Student: The target is a bacterial Smr/MutS family protein.

Target sequence: MSKGHLQIDARIDLHGRRVADAHQAVHDFLKRAHGEGACVVLIVTGKGGARPGTGSAFSDGEIGILRRQAPLWLADPRLRHVVAAFGEASPTHGGAGALYVRLRRR

Starting antibody Fv: VH: EVQLQESGPSLVKPSQTLSLTCSVTGDSVSLNVWSWIRKFPGNKLEYMGYIFISGRTSYHPSLKSRISITRDTSKNQHYLQLSSVTTEDTATYYCANTDYNYWGEGTLVTVSA VL: DIVLTQSPATLSVTPGDSVSLSCRASQSIDDYLHWYQQKSHESPRLLIKYASTRLSGIPSRFSGSGSGTDFTLSINSVETEDFGMYFCQQSYSSPYTFGGGTKLEIK

Tutor: Every structure and every effect on binding here is a computed prediction, not a measurement.

Student: I'll number each chain sequentially, with H: and L: for the binder's heavy and light chains and no prefix for the target. How does the L:Ser93 to Phe variant bind compared with its parent, the best design so far?

Tutor: It is predicted to bind more weakly, so the serine stays. L:Ser93, in CDR-L3, only grazes Gly35 and Arg106, and phenylalanine merely brushes Arg106. The ring seems to add bulk without finding a surface to cover.

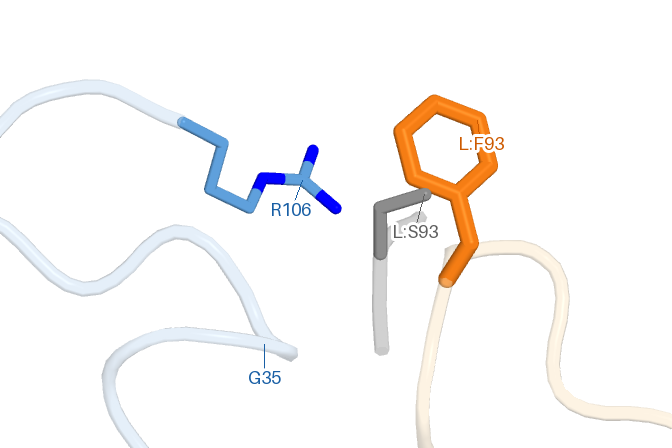
L:Ser93 to Phe near Gly35 and Arg106, with the old side chain gray, the new one orange and target residues blue. Dashes in these pictures mark polar contacts in a single prediction; the discussion ignores those that don't recur across predictions.

Student: Is H:Phe52 to Leu, together with L:Tyr96 to Ile, likely to gain or lose affinity?

Tutor: It is predicted to lose a great deal, and neither mutation is kept. H:Phe52 in CDR-H2 rests against Asp9, Glu36 and Ala38. L:Tyr96 in CDR-L3 lies on Gly35 and Glu36 and hydrogen-bonds to the backbone of Arg32 and Glu36. The variant cannot be placed reliably on the target. Branched side chains may cover this patch less well than flat rings, but the two effects cannot be separated here.

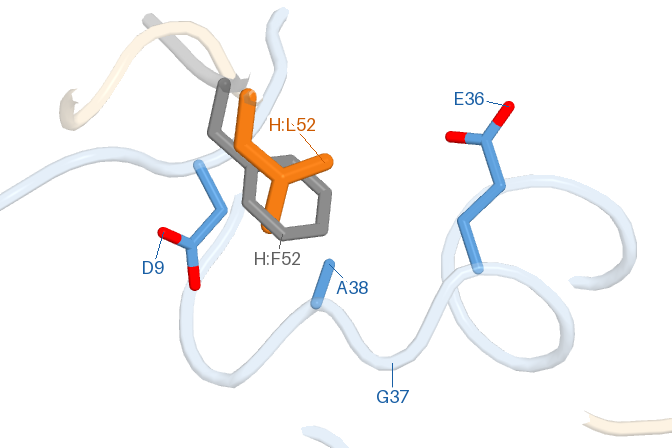
H:Phe52 to Leu, with Asp9, Glu36, Gly37 and Ala38.

Student: What happens to binding with H:Arg56 to Gln?

Tutor: Predicted binding drops sharply, so the parent stands. This CDR-H2 arginine forms a salt bridge with Asp9 and a hydrogen bond to the Gly37 backbone. With glutamine, no dependable binding arrangement emerges. Being shorter and neutral, it probably lacks the reach and charge this site favors.

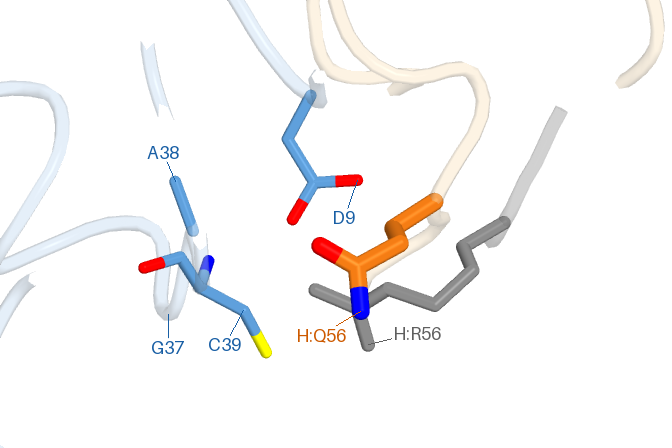
H:Arg56 to Gln, laid onto the parent's pose, with Asp9, Gly37, Ala38 and Cys39.

Student: Does L:Tyr32 to Phe plus L:Lys49 to Arg strengthen the binder's hold?

Tutor: No, modelled binding gets much weaker, and both are dropped. Either ring at L:32, in CDR-L1, leans on Lys31. The framework residue L:Lys49 pairs with Asp28, whereas arginine loses that salt bridge and sits near the positive Arg32. Repulsion is a plausible cause, though the missing tyrosine hydroxyl could also matter.

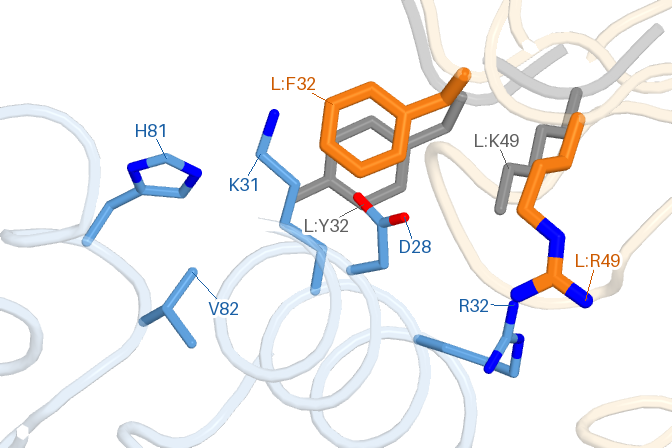
L:Tyr32 to Phe and L:Lys49 to Arg, with Asp28, Lys31 and Arg32.

Student: Were the binder to carry H:Ser58 to Tyr and L:Ser94 to Ala, how would it fare?

Tutor: It is expected to fare better, and becomes the parent. In CDR-H2, H:Ser58 grazes Glu36, and tyrosine makes no lasting target contact. In CDR-L3, L:Ser94 only brushes Gly35 and Glu36, while alanine forms a backbone-to-backbone hydrogen bond with Gly35. Alanine may help the loop settle against the target, but neither mutation can take sole credit.

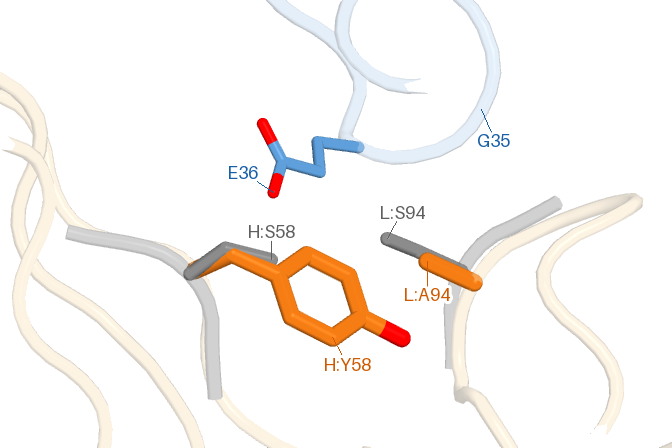
L:Ser94 to Ala and H:Ser58 to Tyr, with Gly35 and Glu36.

Student: How does H:Phe52 to Arg compare with this parent?

Tutor: It is predicted to bind far more weakly and is discarded. Phenylalanine covers Asp9, Glu36, Gly37 and Ala38, while the arginine variant has no trustworthy placement. Despite the acidic neighbors, the position seems to need a flat surface more than a positive charge.

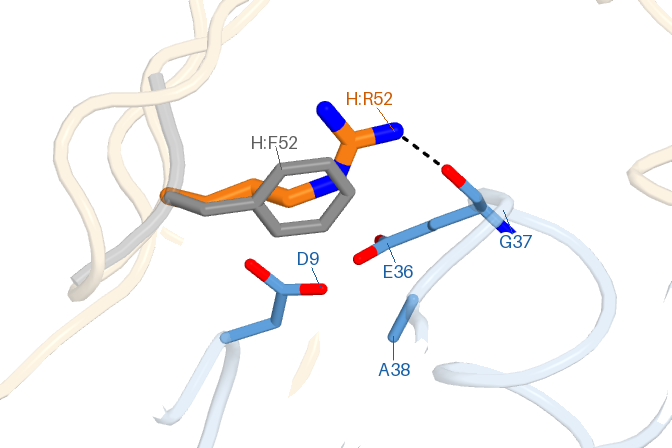
H:Phe52 to Arg, with Asp9, Glu36, Gly37 and Ala38.

Student: Should L:Tyr32 to Asp gain or lose affinity?

Tutor: It is predicted to gain, and is carried forward. Where tyrosine rests against Lys31, aspartate forms a salt bridge with it. L:Tyr92 also picks up a hydrogen bond to Arg106. Pairing opposite charges may help, though that second change could contribute too.

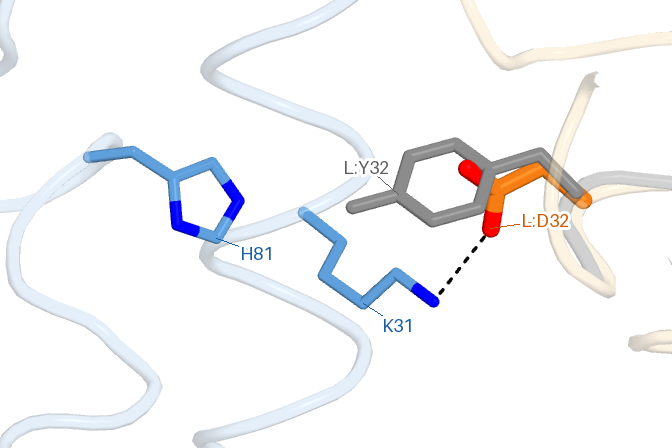
L:Tyr32 to Asp, with Lys31 and His81.

Student: What happens with L:Ser91 to Phe?

Tutor: Computed binding stays about level, so the parent is unchanged. This CDR-L3 serine hardly reaches Gly35. Phenylalanine lies against Arg32, but the hydrogen bond from L:Tyr92 to Arg106 disappears. The gain and loss may cancel.

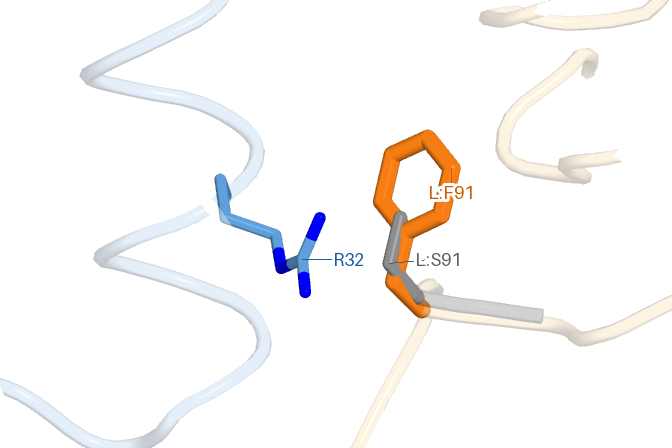
L:Ser91 to Phe, with Arg32.

Student: Does L:Ser91 to Asn strengthen binding?

Tutor: No, predicted binding gets much weaker, and serine remains. Asparagine only skims Arg32 and Gly35, and the L:Tyr92 bond to Arg106 is lost again. An amide without a partner could be costly, but the contacts don't explain so large a drop.

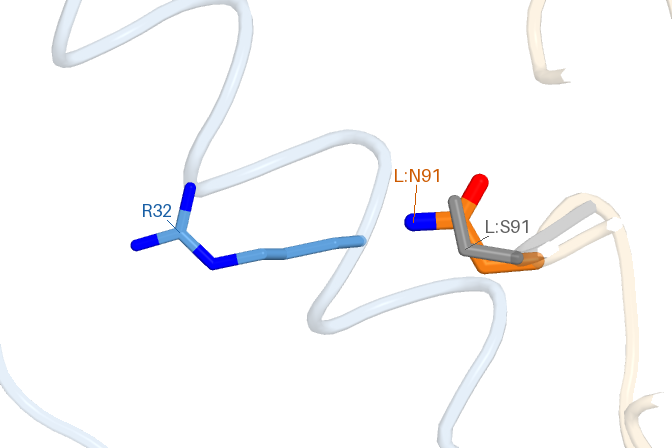
L:Ser91 to Asn, with Arg32.

Student: How would the binder fare with H:Phe52 to Met?

Tutor: Far worse in the prediction, so phenylalanine stays. Methionine keeps contact with Asp9 and Ala38 but gives up Glu36 and Gly37. Hydrophobicity alone seems insufficient. Together with the arginine and leucine variants, this suggests that the ring's breadth and rigidity matter.

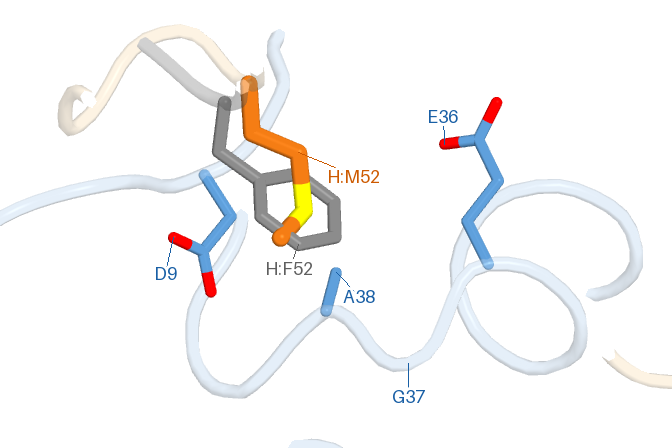
H:Phe52 to Met, with Asp9, Glu36, Gly37 and Ala38.

Student: How does L:Tyr96 to Phe bind relative to the parent?

Tutor: It is predicted to bind more tightly and becomes the parent. The ring still lies on Gly35 and Glu36, although the hydrogen bonds to the Arg32 and Glu36 backbone are gone. The contacts alone don't explain the gain. Possibly those bonds fail to repay the cost of stripping water from the hydroxyl.

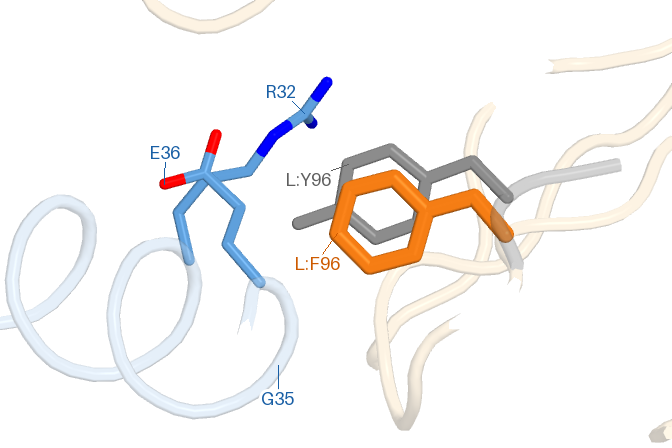
L:Tyr96 to Phe, with Arg32, Gly35 and Glu36.

Student: Is H:Ser54 to Thr with L:Ser91 to Phe likely to gain or lose affinity?

Tutor: It is expected to lose heavily, and neither is kept. H:Ser54 in CDR-H2 shares a backbone hydrogen bond with Ile8, and both touches and hydrogen-bonds to Asp9. Threonine merely grazes Arg11. The binder shifts, so H:Val33 leaves Ala10 and H:Ile53 leaves Ile8. Meanwhile L:Phe91 presses on Lys31 and Arg32, which serine only brushes. Since L:Phe91 alone is neutral in an earlier parent, threonine's extra methyl is the likelier culprit, though it is never tried alone.

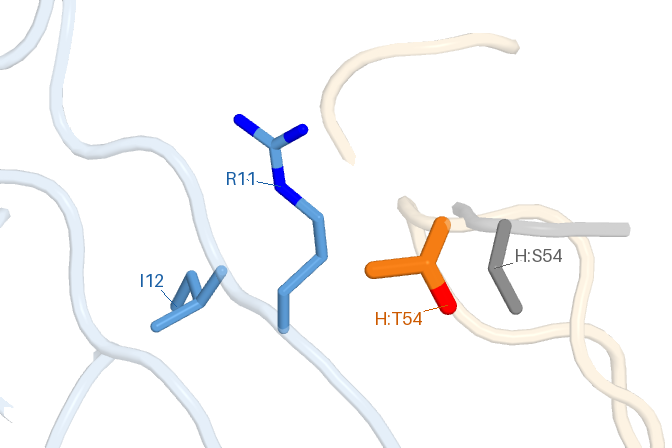
H:Ser54 to Thr, with the parent laid onto the new pose, near Arg11 and Ile12.

Student: What happens with H:Val33 to Leu and H:Ser54 to His?

Tutor: Predicted binding goes down, and the parent stands. In CDR-H1, leucine trades valine's contact with Ala10 for one with Glu36. Histidine keeps the backbone bond to Ile8, adds another hydrogen bond to that backbone and rests on Gln7 and Ile8, but loses Asp9. The new contacts apparently don't make up for the old, and either mutation could be responsible.

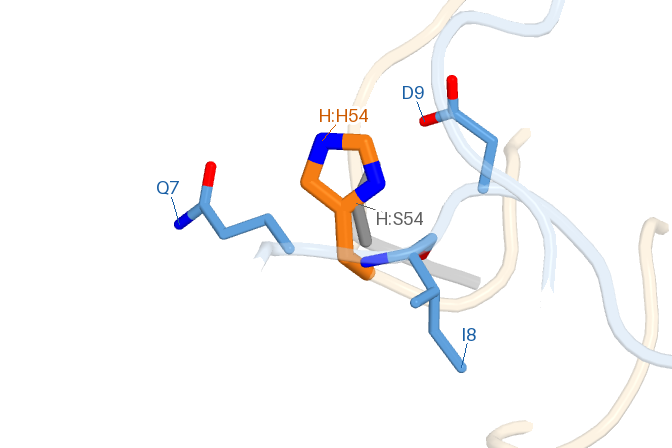
H:Ser54 to His, with Gln7, Ile8 and Asp9.

Student: Does H:Tyr50 to Met strengthen the hold?

Tutor: No, modelled binding weakens, so this CDR-H2 tyrosine stays. Both side chains touch Glu36, but only tyrosine hydrogen-bonds to its backbone. H:Thr98 also rearranges, exchanging its hydrogen bond to Arg32 for one made through its backbone and adding one to Glu36. That seems not to compensate for losing the ring and hydroxyl.

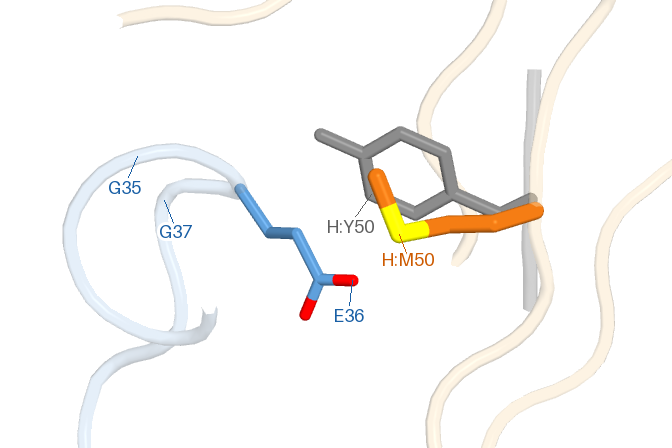
H:Tyr50 to Met, with Gly35, Glu36 and Gly37.

Student: Were the binder to carry H:Tyr100 to Val, how would it do?

Tutor: It is expected to be on par with the parent, which is retained. This CDR-H3 tyrosine only skims Arg11 and Ile12, and valine has no consistent contact. H:Thr98 rearranges as in the previous variant, here without an evident penalty. The ring appears to contribute little.

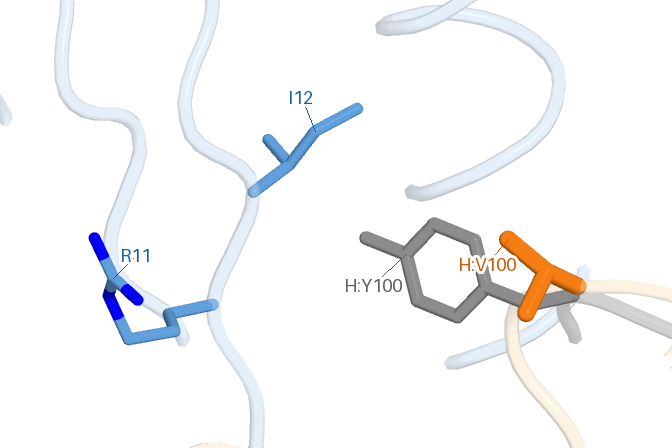
H:Tyr100 to Val, with Arg11 and Ile12.

Student: How does L:Tyr92 to Phe compare?

Tutor: It is predicted to bind much as the parent does and isn't adopted. In the current parent, this CDR-L3 tyrosine only grazes Gly35 and Arg106. Phenylalanine lies against Arg106 and bonds to it through its own backbone. Arg106 ends the target chain, so it may be too mobile to offer much grip.

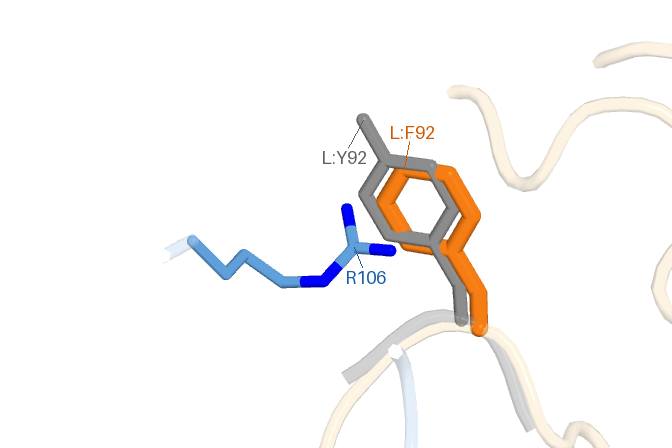
L:Tyr92 to Phe, with Arg106.

Student: Is L:Asp32 to Tyr likely to gain or lose affinity?

Tutor: Probably neither: predicted affinity holds, and aspartate stays. The reversal swaps the salt bridge with Lys31 for ring contact with the same lysine. Aspartate's earlier advantage may therefore depend on its surroundings, which now include L:Phe96, but the contacts don't settle why.

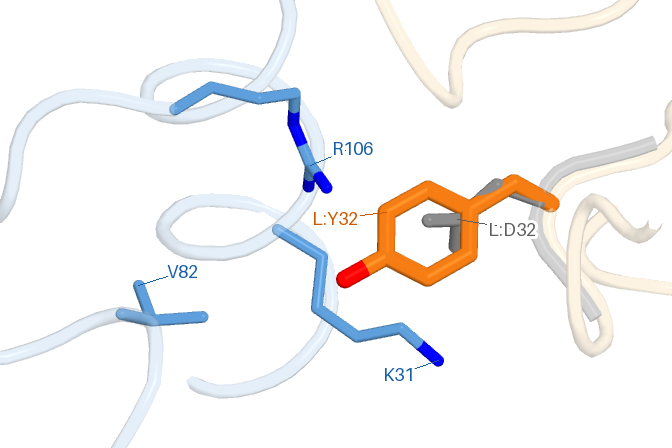
L:Asp32 to Tyr, with Lys31, Val82 and Arg106.

Student: Which design is best overall?

Tutor: The one carrying H:Ser58 to Tyr, L:Tyr32 to Asp, L:Ser94 to Ala and L:Tyr96 to Phe. It is predicted to bind far better than the starting design, with a confidently modelled interface.

Its sequence: VH: EVQLQESGPSLVKPSQTLSLTCSVTGDSVSLNVWSWIRKFPGNKLEYMGYIFISGRTYYHPSLKSRISITRDTSKNQHYLQLSSVTTEDTATYYCANTDYNYWGEGTLVTVSA VL: DIVLTQSPATLSVTPGDSVSLSCRASQSIDDDLHWYQQKSHESPRLLIKYASTRLSGIPSRFSGSGSGTDFTLSINSVETEDFGMYFCQQSYSAPFTFGGGTKLEIK

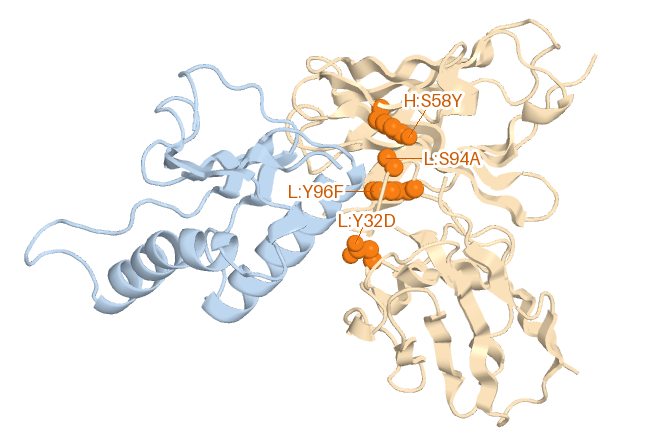
The whole final complex, with the target pale blue, the binder pale orange and side chains that differ from the start as orange spheres.

Student: So what does this target want from a binder?

Tutor: The predictions favor a CDR-H2 that grips both the Ile8 to Arg11 stretch and the Glu36 to Ala38 stretch. That means a flat ring at H:Phe52, a long positive side chain at H:Arg56 for Asp9, a hydrogen-bonding ring at H:Tyr50 and probably a small polar residue at H:Ser54. H:Ile53 and H:Val33 add nonpolar contact around Ala10, while H:Thr98 and H:Asp99 meet Arg32.

On the light chain, they favor a ring without a hydroxyl at L:96, over Gly35 and Glu36, and alanine at L:94, tried only alongside H:Tyr58. L:Asp31 and L:Asp32 pair with Lys31, although tyrosine serves about equally at L:32 in the final design, and L:Tyr50 holds Asp28.

They argue against replacing H:Phe52 or H:Tyr50 with flexible chains, neutralizing H:Arg56, or placing asparagine at L:91 or phenylalanine at L:93. Paired mutations also cast doubt on enlarging H:Ser54 and bringing positive charge near Arg32. The swaps tried at H:100 and L:92 make little predicted difference.